The target is an HK97 gp10 family phage protein.

Target sequence: MADKALYVVGQKRFVQTMRKAGADMQELKEVNRRAADIAKPEAVARAPRGKTGRLAGSIRAGATQKAGIIRAGRKTVPYAGPINYGWPARNIRPRTFVNDAVASTESQWAKEYETFVKKTMNQIKGA

Starting minibinder: MSEVEELIERMRRVGKKESPSPSWKIWYSFAKMFAERLKELEKRLEEKERKGEREKAEEVKKAMEQYRVMLKLFLEDMEE

Modelled complex:
Amino acid sequence: MADKALYVVGQKRFVQTMRKAGADMQELKEVNRRAADIAKPEAVARAPRGKTGRLAGSIRAGATQKAGIIRAGRKTVPYAGPINYGWPARNIRPRTFVNDAVASTESQWAKEYETFVKKTMNQIKGA
Amino acid sequence: MSEVEELIERMRRVGKKESPSPSWKIWYSFAKMFAERLKELEKRLEEKERKGEREKAEEVKKAMEQYRVMLKLFLEDMEE
Repeated sequence: MADKALYVVGQKRFVQTMRKAGADMQELKEVNRRAADIAKPEAVARAPRGKTGRLAGSIRAGATQKAGIIRAGRKTVPYAGPINYGWPARNIRPRTFVNDAVASTESQWAKEYETFVKKTMNQIKGA
Repeated sequence: MSEVEELIERMRRVGKKESPSPSWKIWYSFAKMFAERLKELEKRLEEKERKGEREKAEEVKKAMEQYRVMLKLFLEDMEE
């Protein structure tokens, strides 16, 4: 199903690394959420508006213990996936509005992870 | 070559990335922090072993292992 866009905020192995270092995984989920909350307004700003603006209004931030998440699209806005990722068979070029938003705000949301890394390093006994 | 020295060499090779993104630079800075702490701990381990402080030396070894795991995982991700 390509009707929705889902994009992960964060680095693939960062969460695994911090888990192995003994980080509080519930606290890390909150960090992931704050990272997604930082990227969300930019995704809203970059989303193609069309006549209704429904695509921009469908953008939501969330998180799991593994990642921050930006979602675009709903049952009533089924074109978010094709618009963001493209659909070559239908000659729809990718607009990558979620991808670009996450990339452009990375210096901001990465600071949340930096604070978390420093906290975890301070908790390593013997260091 | 020690395992710490090997990890630092891996980090240096990864650090030669041309035109790195802002995100890559930030994640690389975390790897550098881990590597710098590993080098400090290596010196502490030598000192504790020289002074015969066996319990303190074991604590340093455990800390070093945690940093080695973190650094290895970051480098694997950045090498991809």

All structures and binding effects here are computed predictions, not experimental measurements.

The first mutant, P22I, is predicted to be harmless. Binder Pro22, in helix 2, has no consistent contact with the target. Isoleucine reaches target Ser107 to no clear benefit, so the starting design remains the parent, the best design so far.

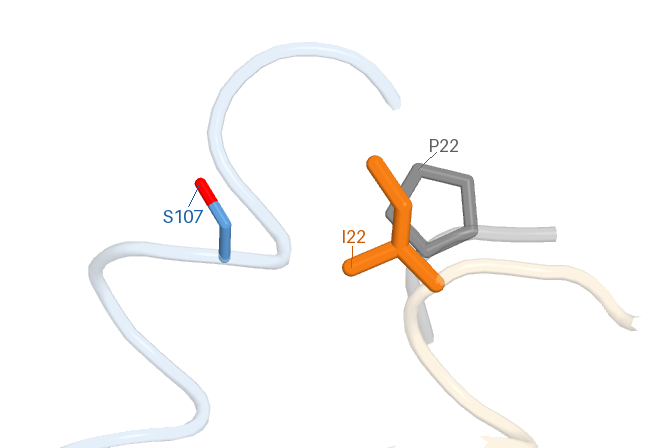
P22I beside target Ser107, with the old side chain gray, the new one orange and the target blue. The close-ups each come from a single predicted structure, whose polar contacts are dashed; the text goes by what most predictions agree on, which may be fewer bonds.

Q66Y with Y67L, in helix 3, is predicted to weaken binding and is dropped. Binder Gln66 rests against target Ile124, a contact tyrosine loses, while Leu67 still meets target Met121 and Ile124 as Tyr67 does. This suggests trouble at position 66, though neither change is tested alone.

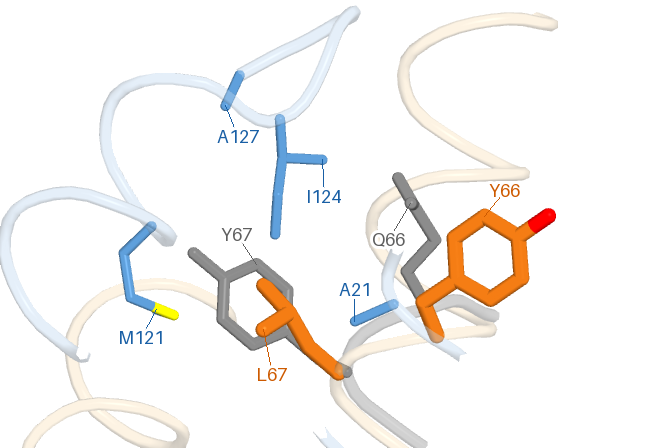
Q66Y and Y67L with target Ala21, Met121, Ile124 and Ala127.

I26L is predicted to leave binding about the same. Both of these similarly sized hydrophobic side chains reach from helix 2 to target Ala110, and the parent stays.

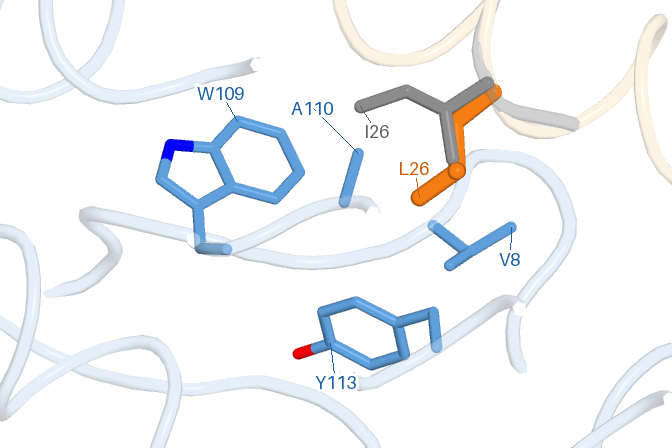
I26L near target Val8, Trp109, Ala110 and Tyr113, with the old binder overlaid on the new pose.

Together, F34K and D77E are predicted to be very harmful. In the parent, which is kept, Phe34 covers target Val117 and Met121, and Asp77 lies against target Arg13. The mutant cannot be placed reliably, so its contacts are unknown, but burying a charged lysine in that hydrophobic patch is a plausible cost.

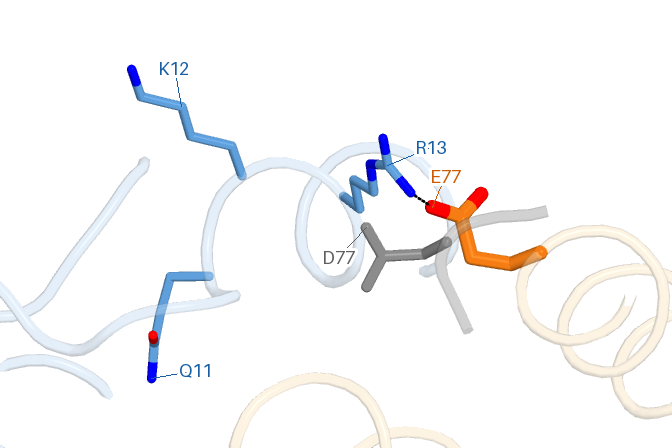
D77E with target Gln11, Lys12 and Arg13.

S23L, in helix 2, is predicted to be harmless. Binder Ser23 hydrogen-bonds to target Glu106. Leucine bonds to it through the backbone and leans on both it and target Trp109, but the added packing brings no clear gain and the change is not kept.

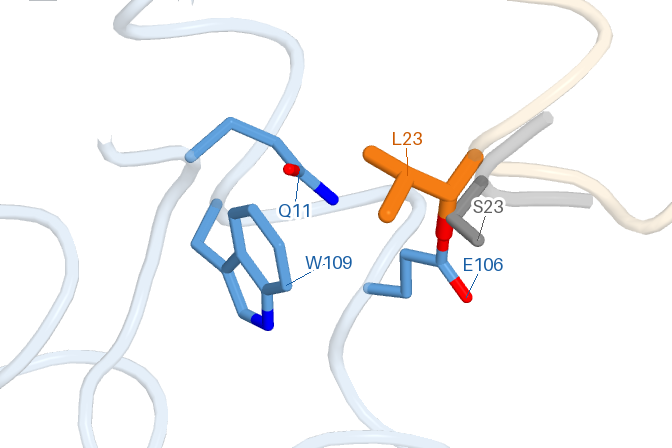
S23L alongside target Gln11, Glu106 and Trp109.

The mutant carrying Q66K, Y67N and D77V is predicted to diminish binding and is set aside. The parent's residues touch target Ile124, Met121 and Arg13, while the mutant's placement is uncertain. Small, polar Asn67 may cover target Met121 and Ile124 poorly, but the three effects cannot be separated.

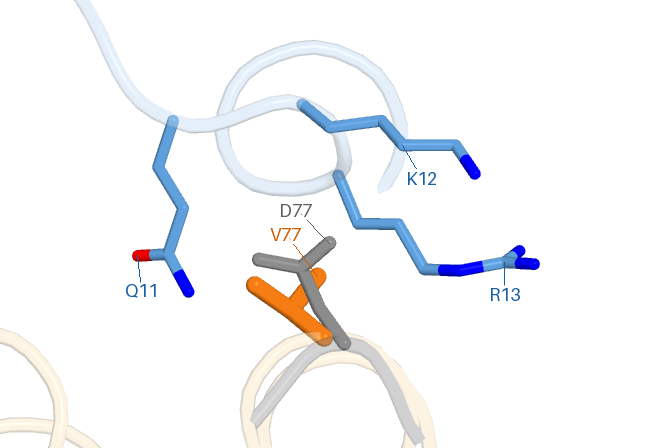
D77V near target Gln11, Lys12 and Arg13, with the mutant overlaid on the parent's pose.

W27E plus V69E is predicted to make little difference, so the parent stands. Binder Trp27 lies against target Gln11 and Phe14, whereas glutamate only grazes target Arg13. Position 69 has no lasting contact either way. New contacts, from binder Pro22 to target Glu106 and binder Tyr67 to target Ala127, may offset the missing ring.

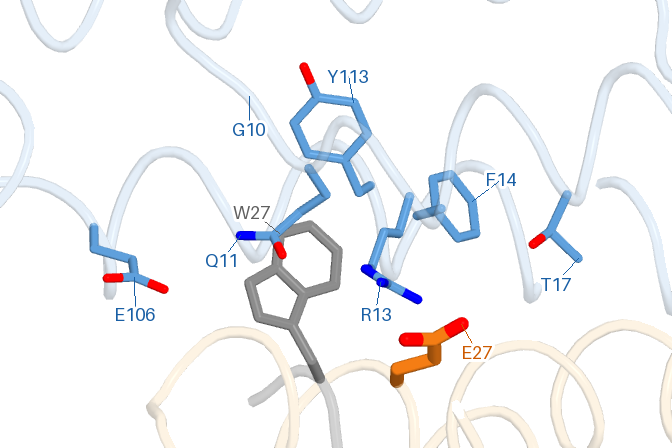
W27E amid target residues including Gln11, Arg13 and Phe14.

L73D, in helix 3, is predicted to strengthen binding, and this mutant becomes the parent. Leucine simply rests on target Thr17 and Lys20. Aspartate hydrogen-bonds to Thr17, forms a salt bridge with Lys20 and touches target Arg13, so a carboxylate appears to suit this polar, positive stretch better. Binder Ile26 also gains contact with target Glu106.

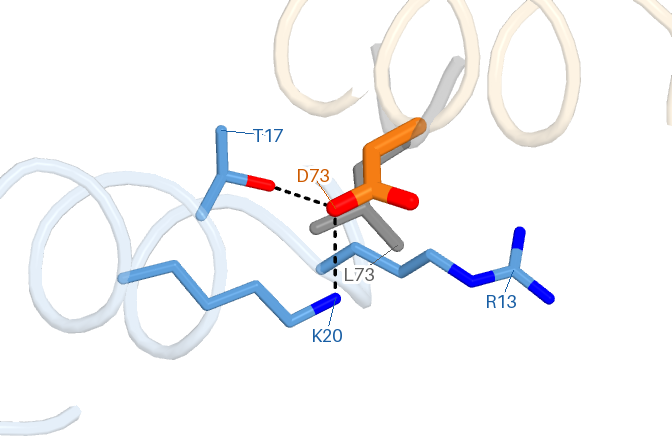
L73D facing target Arg13, Thr17 and Lys20.

Combining W24R and D77Q is predicted to be harmful, and neither is kept. Binder position 24 makes no regular contact before or after. Neutral Gln77 still touches target Arg13 and bonds to target Gln11, but gives up aspartate's salt bridge to Arg13 and hydrogen bond to its backbone. That may contribute, although W24R could also matter.

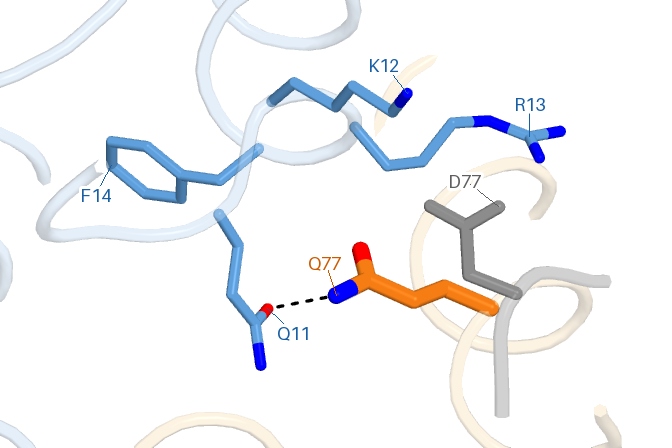
D77Q with target Gln11, Lys12, Arg13 and Phe14.

W27L and M70Q are predicted to weaken binding sharply and are discarded. No dependable model of the complex emerges. The parent's Trp27 meets target Gln11 and Phe14, and its Met70 lies across target Thr17, Ala21 and Ile124. Since the W27E mutant tolerates losing tryptophan, polar glutamine at the largely hydrophobic position 70 site is the likelier cause.

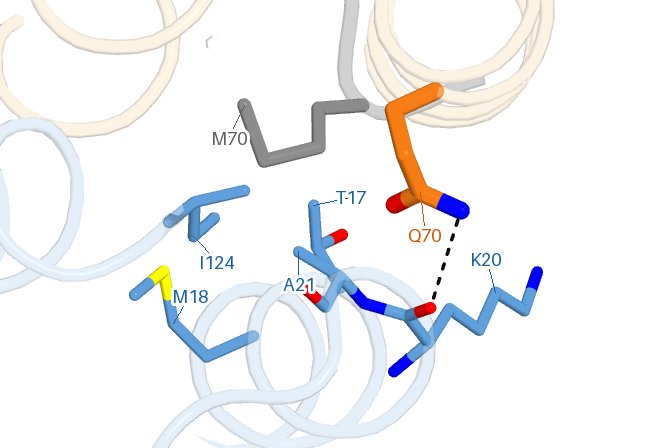
M70Q among target Thr17, Met18, Lys20, Ala21 and Ile124.

A63D, M70L and D77E, all in helix 3, are predicted to diminish binding greatly, leaving the parent in place. Its Ala63 sits against target Gly126, where a larger, charged group may not fit. Branched Leu70 and longer Glu77 could also disturb contacts around target Ala21 and Arg13, but the mutant's geometry is too uncertain to tell.

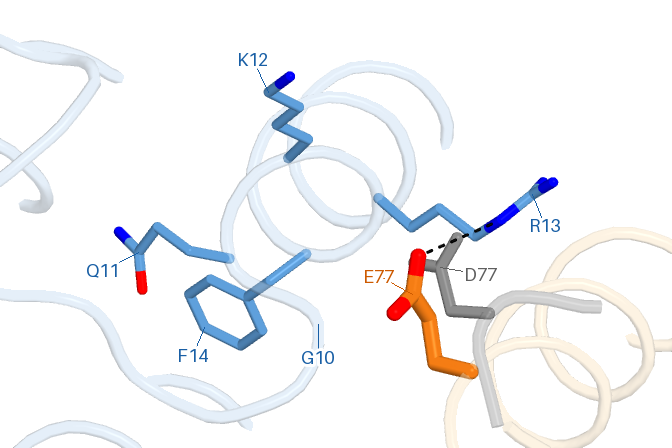
D77E beside the target stretch from Gly10 to Phe14.

The combination of V60P, M70N and D73Y is predicted to be very harmful and is rejected. Binder Val60 only brushes target Gly126, but proline could distort helix 3. The other changes remove hydrophobic Met70 and the charge that pairs with target Lys20. Without a trustworthy pose, any of them could be responsible.

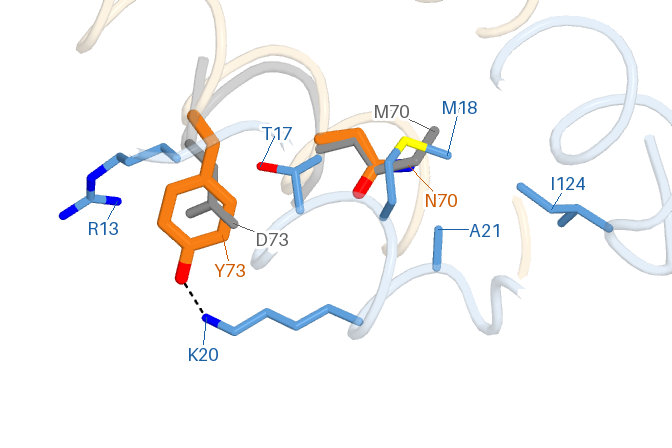
M70N and D73Y with target residues including Arg13, Thr17, Lys20 and Ala21.

In helix 2, R37Y with L41F is predicted to weaken binding severely. The parent, which stays, has Arg37 along target Met121 and Leu41 just reaching target Gly126 and Ala127. Aromatic rings may crowd this end of the interface, though the mutant has no reliable placement to show it.

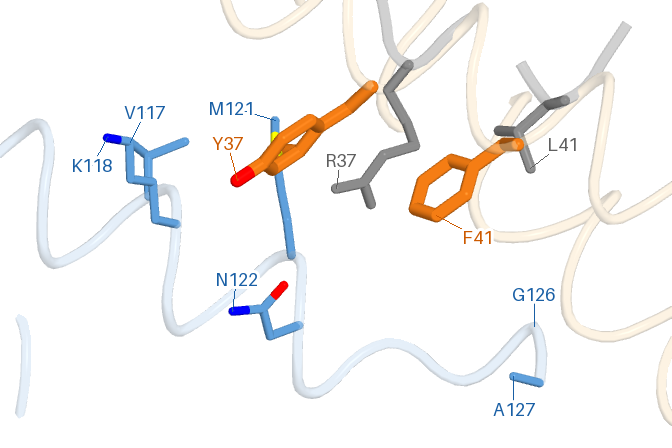
R37Y and L41F near target residues including Met121, Asn122, Gly126 and Ala127.

I8V, Q66K and Y67H together are predicted to be strongly harmful and are not retained. Position 8, in helix 1, has no stable target contact, and Lys66 keeps glutamine's contact with target Ile124. His67 also touches Ile124, but loses tyrosine's packing against target Met121 and its hydrogen bond to that residue's backbone. Uncovering Met121 may outweigh a new hydrogen bond from binder Arg37 to target Asn122.

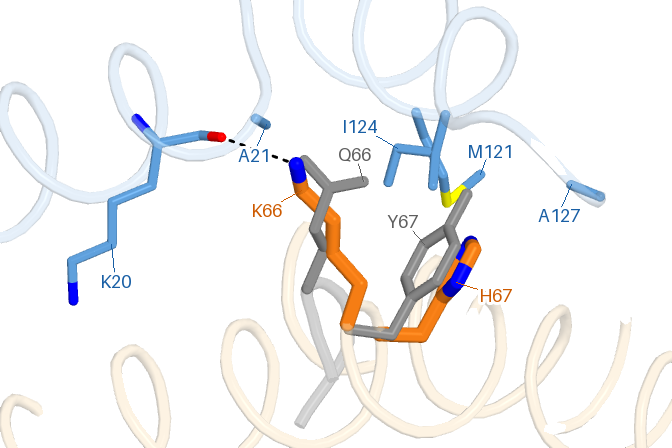
Q66K and Y67H with target Lys20, Ala21, Met121, Ile124 and Ala127.

Y67L paired with D77V is predicted to boost binding, and both pass into the parent. Leu67 stays on target Met121 and Val77 on target Arg13, without the polar bonds of the old residues. Binder Ile26 and Trp27 gain target Val8, and binder Ser23 gains target Val9. Meanwhile binder Trp27, Asp73 and Phe74 lose their respective links to target Gln11, Lys20 and Phe14.

The new helix 2 packing may repay these losses, but the contacts offer no clear explanation. Each change also appears in an earlier mutant predicted to bind less well, so context seems to matter.

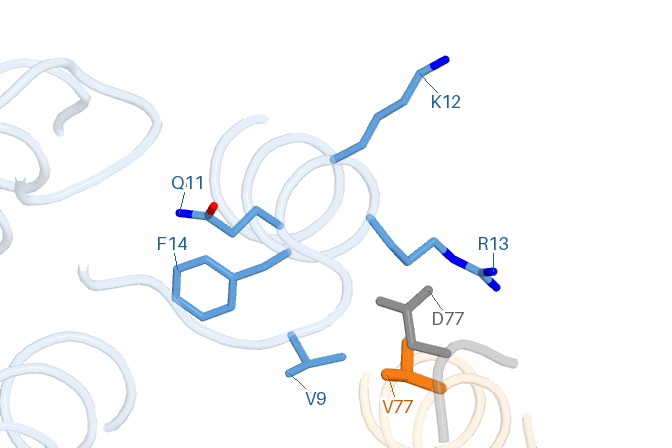
D77V with target Val9, Gln11, Lys12, Arg13 and Phe14.

F30I and F74M are predicted to diminish binding drastically, so both phenylalanines stay. Binder Phe30 spans target Val8, Phe14, Tyr113, Glu114 and Val117, whereas isoleucine reaches only Val117. Met74 loses phenylalanine's contact with target Met18, and binder Ser29 leaves target Glu114. The lost packing probably outweighs binder Val77 newly touching target Val9.

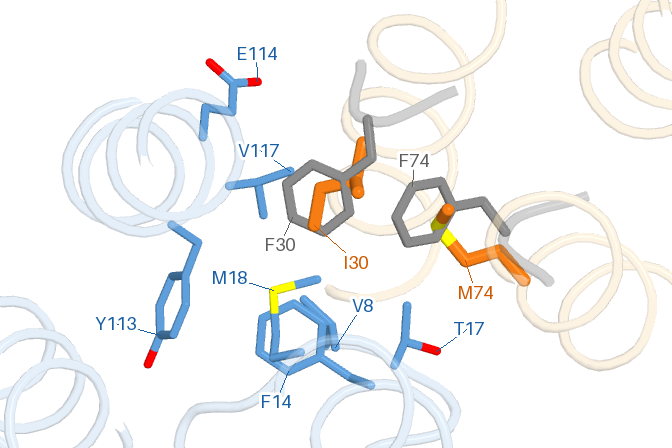
F30I and F74M among target residues including Phe14, Met18, Tyr113 and Val117.

The helix 2 mutant with I26L, W27M and S29R is predicted to be helpful and becomes the parent. Arg29 replaces serine's hydrogen bond to target Glu114 with salt bridges to target Glu106 and Glu114. Leu26 keeps target Trp109 and Ala110, trading Val8 and Glu106 for Tyr113. Met27 keeps target Phe14 but lacks tryptophan's hold on target Val8 to Gly10.

Nearby, binder Pro22 settles against target Val102, Ala103 and Trp109, while binder Ser23 leaves target Val9. Charge pairing is an appealing explanation, especially as I26L alone is neutral in the starting design, but no mutant isolates S29R.

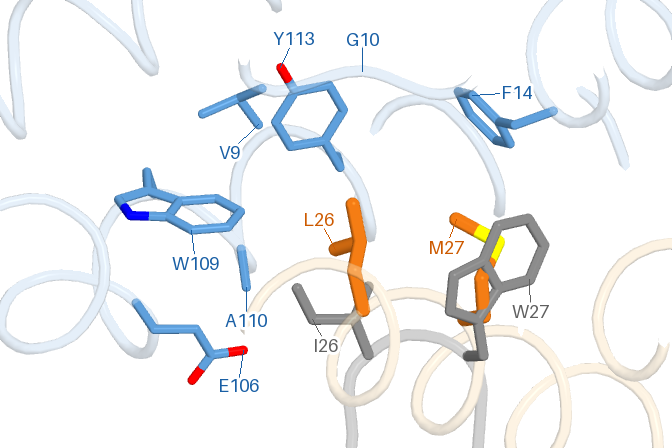
I26L and W27M with target residues including Phe14, Trp109, Ala110 and Tyr113.

Q66W with V77L is predicted to weaken binding greatly and is dropped. Where binder Gln66 touches only target Ile124, tryptophan adds target Ala21, Thr120 and Met121. Leu77 keeps target Arg13 but loses Gln11. Elsewhere, despite new salt bridges, binder Met27 leaves target Phe14, binder Phe30 leaves target Glu114, and binder Asp73 loses its hydrogen bond to target Thr17. The bulkier residues may gain local contact at the expense of the overall fit.

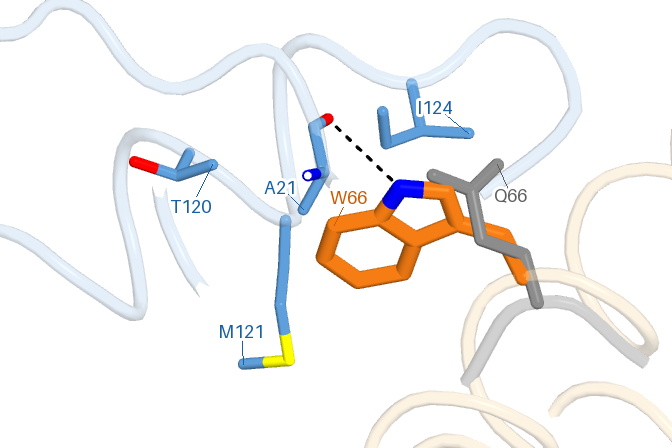
Q66W against target Ala21, Thr120, Met121 and Ile124.

The best design carries I26L, W27M, S29R, Y67L, L73D and D77V, and is predicted to bind far better than the start, with a confidently modelled interface.

Final sequence: MSEVEELIERMRRVGKKESPSPSWKLMYRFAKMFAERLKELEKRLEEKERKGEREKAEEVKKAMEQLRVMLKDFLEVMEE

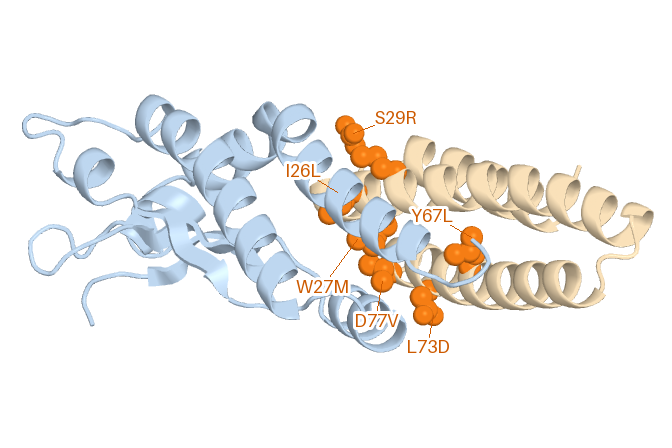
The final complex, with the target pale blue, the binder pale orange and side chains that differ from the start as orange spheres.

Against this target, the predictions favor a hydrophobic center. Binder Phe30, Phe34 and Phe74 lay aromatic rings over target Phe14, Tyr113, Val117 and Met121. Binder Met33 and Leu67 also cover Met121, binder Met70 meets target Thr17 and Ala21, and binder Pro22 and Leu26 sit against target Trp109. Around this center, they favor matched polar groups: arginine at binder position 29 for target Glu106 and Glu114, and aspartate at 73 for target Thr17 and its basic neighbors. Only the aspartate's benefit is shown by a single change. Binder positions 22, 23, 26 and 27 tolerate some variety, and valine suits 77 alongside Leu67.

The predictions disfavor mutants that put charged or small polar residues at binder positions 34, 63, 67 or 70, remove the rings at 30 and 74, add aromatic bulk at 37, 41 or 66, or place proline within helix 3. These all come from combined changes, so each individual warning is an inference.